# Fitting a minibinder to a bacterial DUF2750 protein

The binder covers a surface made of an exposed strand, neighbouring loops and parts of nearby helices, where aromatic side chains mingle with acidic ones. This surface belongs to the target, a bacterial DUF2750 domain-containing protein. All structures and binding effects here are computed, and none has been measured.

Target sequence: MPYRMNEKQFDAVLALDGFDRYDYFVSKSKVADWELLWGVKSDDGWLVPVASEEFDYFPLWPHPEYAQKIVDENFPGHRATEISLEELLEHWLPLFEKSQAKVAVFPDREWTFWCIEPQSLKEELLNEMARYL

Starting sequence of the 75-residue binder: ESKAERILRTGDYTLDEVQAEFLRLRAKIKAGTATELERSQAKRLFKIAEAMTRPKDRVTFLDDDNFGDTTVVVR

In silico complex, binder last:
Amino acid sequence: MPYRMNEKQFDAVLALDGFDRYDYFVSKSKVADWELLWGVKSDDGWLVPVASEEFDYFPLWPHPEYAQKIVDENFPGHRATEISLEELLEHWLPLFEKSQAKVAVFPDREWTFWCIEPQSLKEELLNEMARYL
Amino acid sequence: ESKAERILRTGDYTLDEVQAEFLRLRAKIKAGTATELERSQAKRLFKIAEAMTRPKDRVTFLDDDNFGDTTVVVR
Repeated sequence: MPYRMNEKQFDAVLALDGFDRYDYFVSKSKVADWELLWGVKSDDGWLVPVASEEFDYFPLWPHPEYAQKIVDENFPGHRATEISLEELLEHWLPLFEKSQAKVAVFPDREWTFWCIEPQSLKEELLNEMARYL
Repeated sequence: ESKAERILRTGDYTLDEVQAEFLRLRAKIKAGTATELERSQAKRLFKIAEAMTRPKDRVTFLDDDNFGDTTVVVR
């Protein structure tokens, strides 16, 4: 069975503060059979908002239902779209680092999140993966 | 003066500085060694970080058709 959450579990995880959601995201990167993460796209491409502090950030979620619900409320017209963990580590995070974009990990309904540098996220994910070798 | 007190007194800080000090205080809160003041400072630092990451009306987009040479597109 693919990973699925009931409504109460969905709400409980979403209510965590930004750093606890980040911690869940990092550990969750190994839970789904598919090793997939989720960004959001429209006809214009992948959404990369600009923070009030004038940096670009790429939002990521551990599950499409979170991504879709939150983006519908904050940036309508986008669809949850998968990114493999391999693509994230090998292509996206290096690209974000070169572009000086940050990663917004698991935004909630109020669009709050733990913000992290791409290389730091790569290191955290690789460290978490190494625990299972 | 603690780093939290300096950050909260001045307007001269980065997101990284705010988040690092928040994590320091959070660790004390989880360990049960944080003072009431430190708990209050952690809440205030978290709200500062939230304000620094608020999205502007302007957004950019990443074109996936050019995967090996992806360019951020601004509207």

Each mutant is made from the running best, initially the starting design, and compared with it.

## 1. T60I and R75Y

If T60I and R75Y were made, would you expect a stronger or weaker binder? Neither; predicted binding is comparable.

In the binder's first strand, Ile60 keeps the backbone pairing with target Val48, trading threonine's additional hydrogen bond for contact with target Val48 and Asp56. Tyr75, at the binder's tail, reaches target Phe75, whereas arginine had no lasting partner. Neither edit is kept.

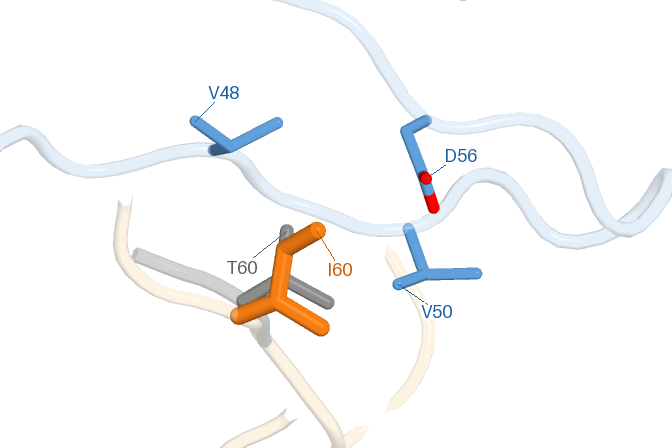
T60I is shown near target Val48, Val50 and Asp56, with the old side chain gray, the new one orange and target residues blue. Here and below, any dashes link polar atoms that lie close in one sampled model; some don't hold up in repeat predictions, and the text doesn't count them.

## 2. T70W and R75N

Would T70W with R75N be considered an affinity-maturing change? No, predicted affinity stays flat.

Thr70, in the binder's second strand, has no persistent target contact, while tryptophan reaches the target's helical Leu95 and Phe96. Binder position 75 stays unengaged. The added hydrophobic contact brings the pair no evident gain, and both edits are dropped.

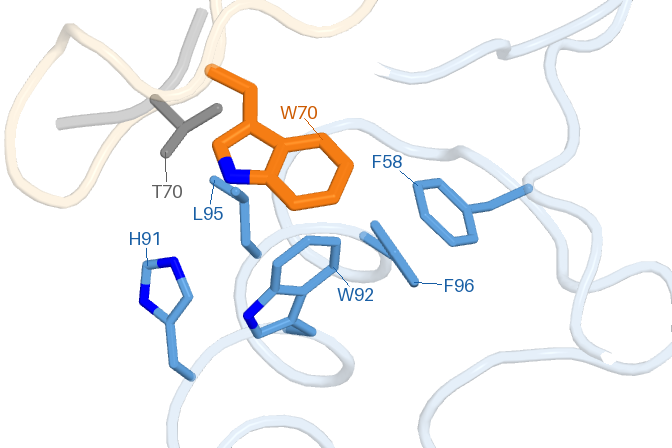
T70W is shown with target Trp92, Leu95 and Phe96.

## 3. K3L

Is the K3L mutant predicted to bind better than, worse than or the same as the running best? The same.

Neither lysine nor leucine at this spot in the binder's first helix engages the target, which probably explains the indifference. Lys3 stays.

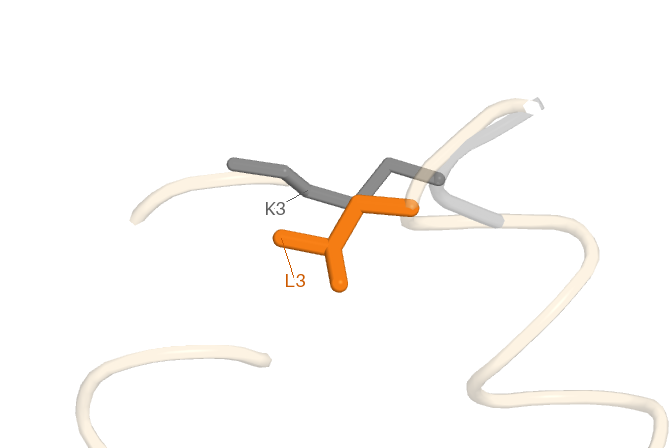
K3L is shown with no target residue close enough to draw.

## 4. E50L and K56F

Would you classify E50L with K56F as affinity-enhancing, affinity-reducing or neutral? Affinity-reducing, by prediction.

Glu50, in the binder's third helix, rests against target Thr112. The binder's loop residue Lys56 pairs its backbone with target Val50 and forms a salt bridge with target Glu54. The mutant cannot be placed reliably. Losing that charge pair may hurt, but the edits are not tested separately, and both are discarded.

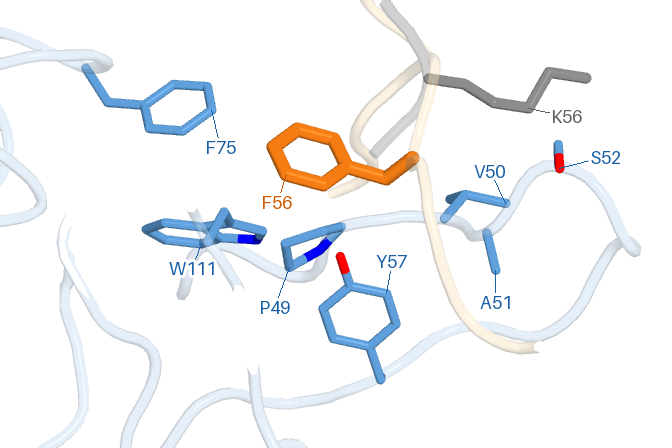
K56F is shown near target Val50, Ala51 and Ser52.

## 5. L23K

After L23K, is the binder expected to attach better than before? Yes, it attaches better in the model.

Both side chains, projecting from the binder's second helix, touch target Phe19 and Trp114. Lysine can lay its carbon chain against aromatic rings while leaving its charge in water, but the unchanged partners do not explain the gain. This mutant becomes the running best.

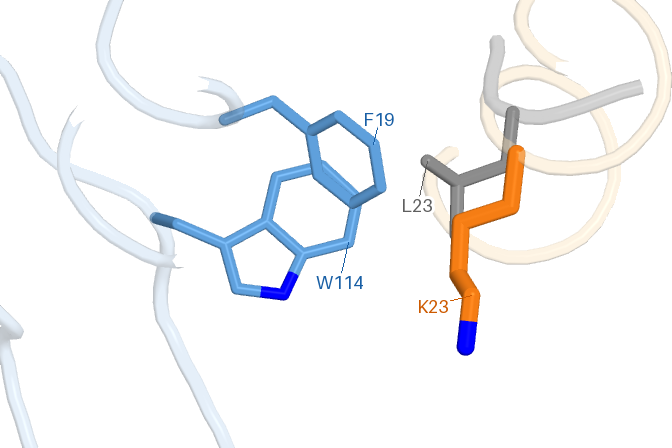
L23K is shown beside target Phe19 and Trp114.

## 6. K23F

The K23F mutant is predicted to bind better than the running best: agree or disagree? Disagree; its predicted binding is far worse.

Binder Lys23 lies against target Phe19 and Trp114, whereas the phenylalanine mutant finds no dependable binding arrangement. A rigid ring may fit this space less easily than a nonaromatic chain. Lys23 stays.

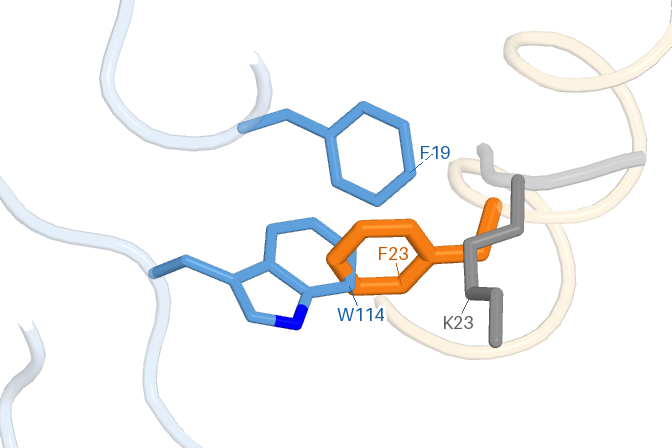
K23F is laid onto the earlier design's pose beside target Phe19 and Trp114.

## 7. L15M and R58P

With L15M and R58P, would you expect stronger or weaker binding? Much weaker, the prediction says.

Leu15, in the binder's second helix, contacts target Phe55 and Cys115, and Arg58, in its first strand, forms a salt bridge with target Glu54. The mutant's placement is uncertain. Proline removes the charge and could distort the strand, although methionine may share the blame. Both edits are rejected.

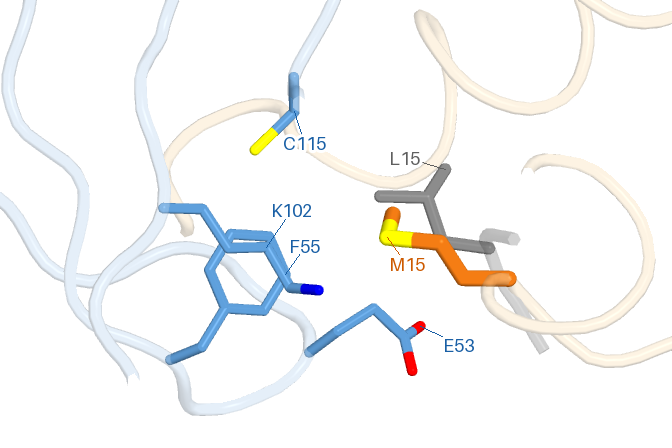
L15M is shown with target Glu53, Phe55, Lys102 and Cys115.

## 8. T60K

Does T60K count as affinity maturation? No, computed affinity is essentially unchanged.

Binder Lys60 preserves the backbone pairing with target Val48, touches target Val50 and forms a salt bridge with target Asp56. It loses threonine's extra hydrogen bond to the target backbone, so gain and loss may cancel. Thr60 remains.

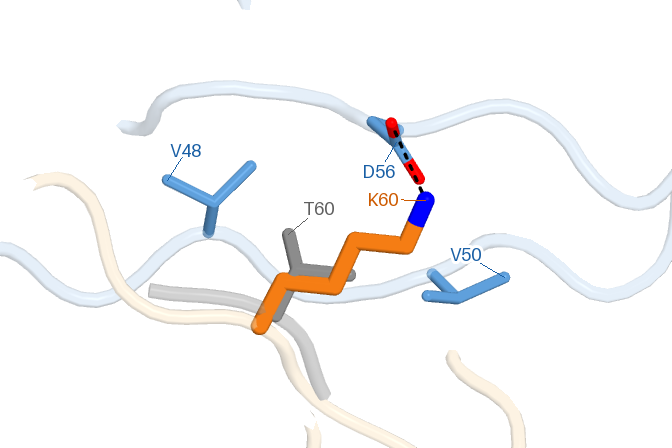
T60K is shown near target Val48, Val50 and Asp56.

## 9. M52T

Does the M52T mutant bind better, worse or the same in the model? Worse.

Met52, late in the binder's third helix, hydrogen-bonds through its backbone to target Ser52 and Glu53 and leans on the latter. Threonine instead engages target Trp111 and Thr112. Contacts also shift elsewhere, with binder Leu15 leaving target Phe55. This suggests that methionine supports a more favorable seating of the binder, and it is retained.

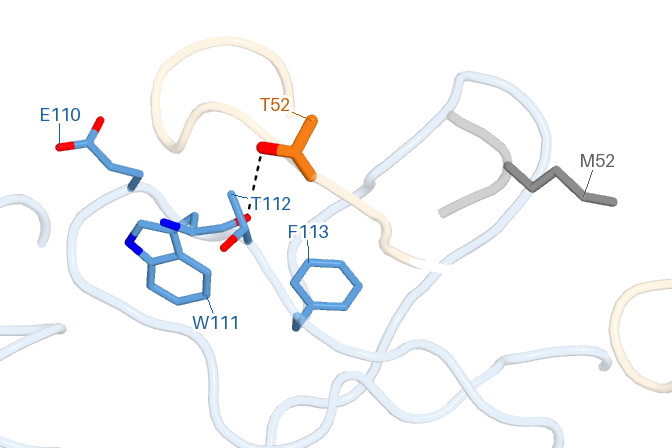
M52T is shown near target Trp111 and Thr112, with the old binder laid onto the new pose.

## 10. T60S and F61Y

Is T60S with F61Y predicted to be affinity-enhancing, affinity-reducing or neutral? Affinity-enhancing.

Binder Ser60 keeps the backbone pairing with target Val48 but gives up threonine's extra hydrogen bond. Next along the strand, Tyr61 retains phenylalanine's contacts with target Asp44, Gly45 and Leu47, adds target Trp46 and His78, and hydrogen-bonds to that histidine. The new hydroxyl is a plausible contributor, though neither edit is isolated. Both enter the running best.

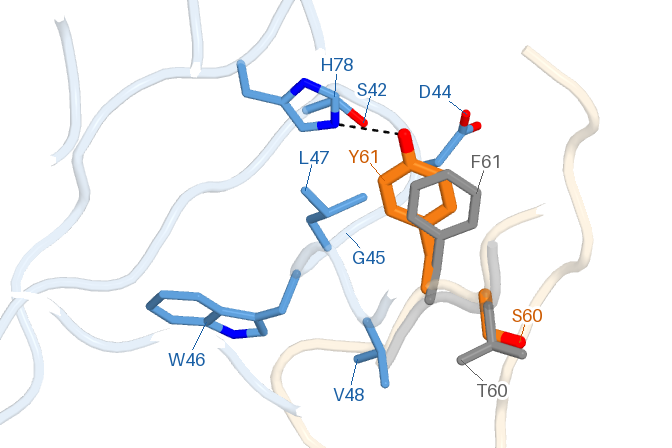
F61Y and T60S are shown with target Trp46, Leu47, Val48 and His78.

## 11. R54F

Does R54F make the binder attach better? No, it is predicted to attach less well.

Arg54, in the loop before the binder's first strand, hydrogen-bonds to the backbone of target Glu110 and Trp111. Phenylalanine keeps only the backbone pairing with target Ser52. Its ring has no donor to offer backbone carbonyls, which likely accounts for the loss. Arg54 stays.

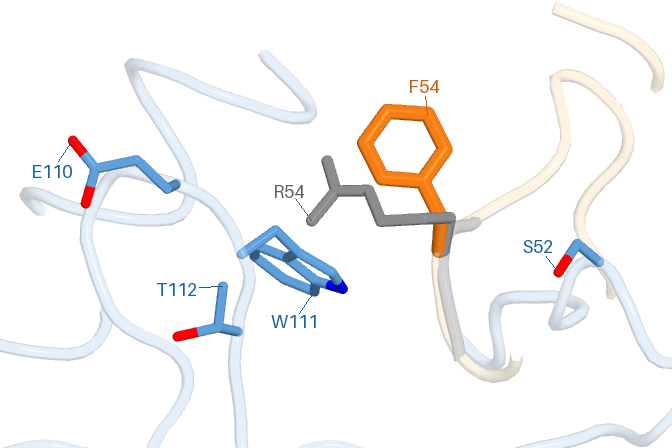
R54F is shown with target Ser52, Glu110, Trp111 and Thr112.

## 12. Q19E and R54L

Q19E with R54L should give a better binder than the running best: agree or disagree? Disagree; it is predicted to bind far worse.

Gln19, in the binder's second helix, lies against target Trp114 and hydrogen-bonds to the backbone of target Cys115. Glutamate lacks its amide donor and brings negative charge to an acidic surface, while leucine cannot reproduce binder Arg54's side-chain hydrogen bonds. No trustworthy complex emerges, and either edit could be responsible. Neither is kept.

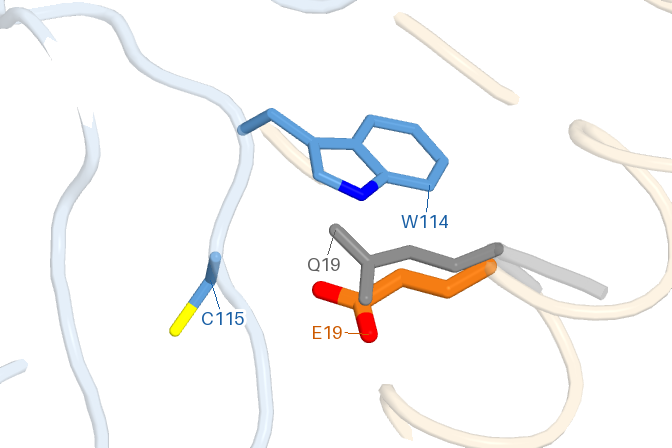
Q19E is laid onto the earlier design's pose near target Trp114 and Cys115.

## 13. A51T

Would you expect A51T to make a stronger or weaker binder? Neither; the computed result is much as before.

This residue in the binder's third helix bonds to target Ser52 through its backbone, which threonine does equally well. Binder Leu62 and Phe67 pick up contacts elsewhere without evident benefit. Ala51 remains.

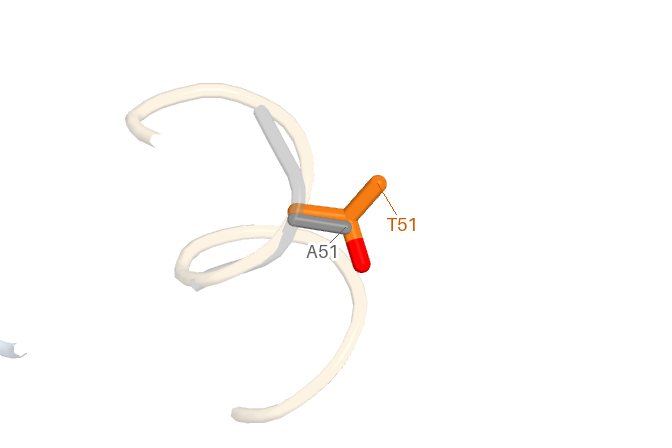
A51T is shown without any target residue near enough to draw.

## 14. F46L

Would F46L be considered an affinity-maturing edit? Yes, it matures predicted affinity.

Phe46, in the binder's third helix, touches target Asp17, Gly18 and Trp114, while leucine touches only Asp17. The smaller side chain might let the helices settle more comfortably, but the contacts alone do not explain the improvement. Leu46 joins the running best.

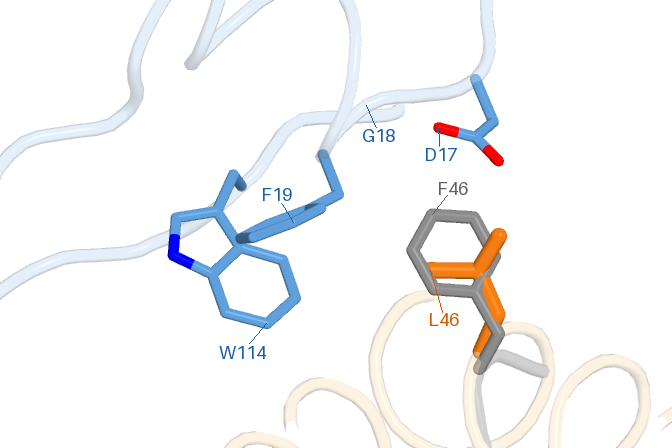
F46L is shown near target Asp17, Gly18, Phe19 and Trp114.

## 15. F22M

Is F22M better, worse or the same for predicted binding? Worse.

Phe22, in the binder's second helix, meets both target Phe19 and Trp114. Methionine reaches only Trp114, and binder Lys30 loses its salt bridge with target Asp20. New contacts elsewhere do not make up the difference. A broad ring seems suited to spanning these aromatics, and Phe22 stays.

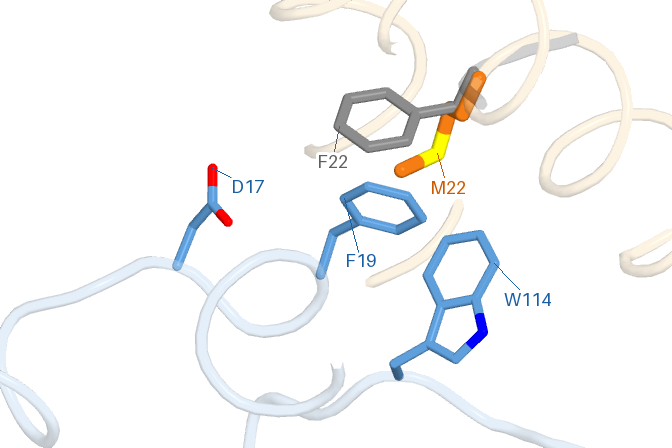
F22M is shown with target Asp17, Phe19 and Trp114.

## 16. L62V

How would you classify L62V: affinity-enhancing, affinity-reducing or neutral? Neutral, according to the prediction.

Leu62, in the binder's first strand, nestles against target Trp46, Trp92 and Leu95. The shorter valine touches target Val48 instead but preserves the backbone pairing with Trp46. Binder Phe67 gains contact with target Leu95 and Phe96, perhaps compensating. Leu62 is retained.

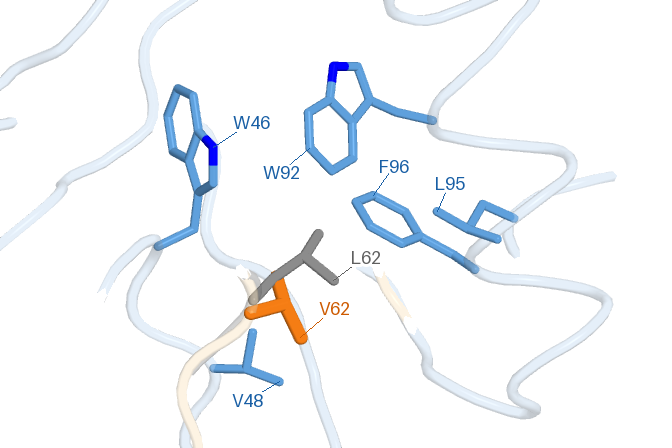
L62V is shown among target Trp46, Val48, Trp92 and Leu95.

## 17. D69E

After D69E, is the binder predicted to attach better? No, about as before.

This binder loop position has no stable target contact with either acid. A salt bridge appears elsewhere, between binder Asp16 and target Lys102, without an apparent advantage. Asp69 stays.

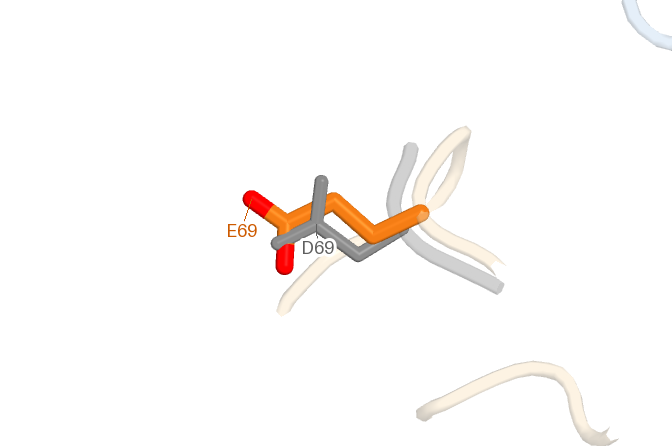
D69E is shown with no target residue in drawing range.

## 18. K23L

The K23L mutant is expected to bind better than the running best: agree or disagree? Disagree; predicted binding is about equal.

Leucine at binder position 23 touches target Phe19 and Trp114 just as lysine does, and binder Leu46 gains contact with Trp114. Lysine's earlier advantage may therefore depend on the surrounding sequence. The running best keeps Lys23.

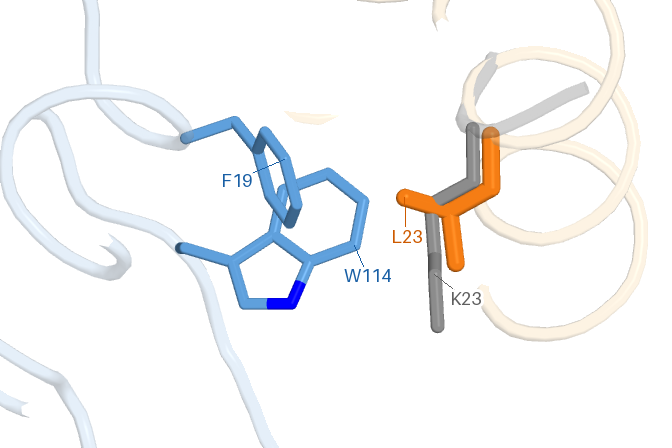
K23L is shown beside target Phe19 and Trp114.

## What the target wants from a binder

The best design overall carries L23K, F46L, T60S and F61Y. It is predicted to bind far better than the starting design, with a confidently modelled interface.

Final sequence: ESKAERILRTGDYTLDEVQAEFKRLRAKIKAGTATELERSQAKRLLKIAEAMTRPKDRVSYLDDDNFGDTTVVVR

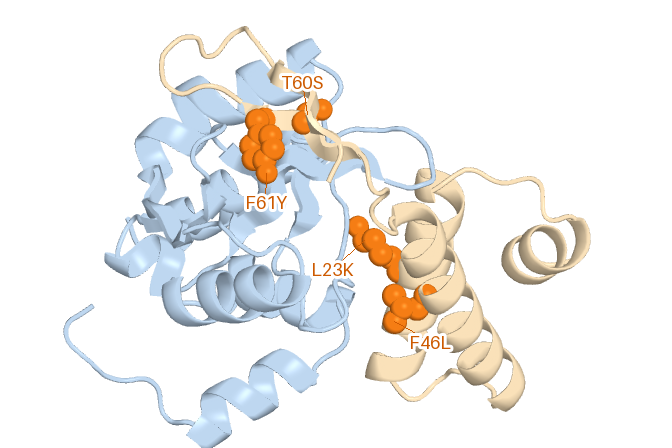
The final complex shows the target in pale blue, the binder in pale orange and the side chains that differ from the start as orange spheres.

The predictions favor a binder strand whose positions 60 and 62 pair through their backbones with target Val48 and Trp46. Position 60 tolerates varied side chains, and 62 accepts leucine or valine. Tyrosine at 61, reaching target His78, is favored together with serine at 60.

At target Phe19 and Trp114, the models favor a ring at binder position 22 and lysine or leucine at 23. Nearby, leucine does better than phenylalanine at binder position 46. Binder Met52 appears to help seat the third helix, and Arg54 supplies hydrogen bonds to the target backbone. Binder Arg26, Lys30, Lys56 and Arg58 complement the target's acids, and Gln19 bonds to the backbone of target Cys115, although their individual contributions are untested.

The predictions argue against phenylalanine at binder positions 23 or 54, methionine at 22 and threonine at 52. They also disfavor E50L with K56F, L15M with R58P, and Q19E with R54L, each judged as a pair. Extra contacts alone, or edits away from the interface, offer no dependable predicted gain.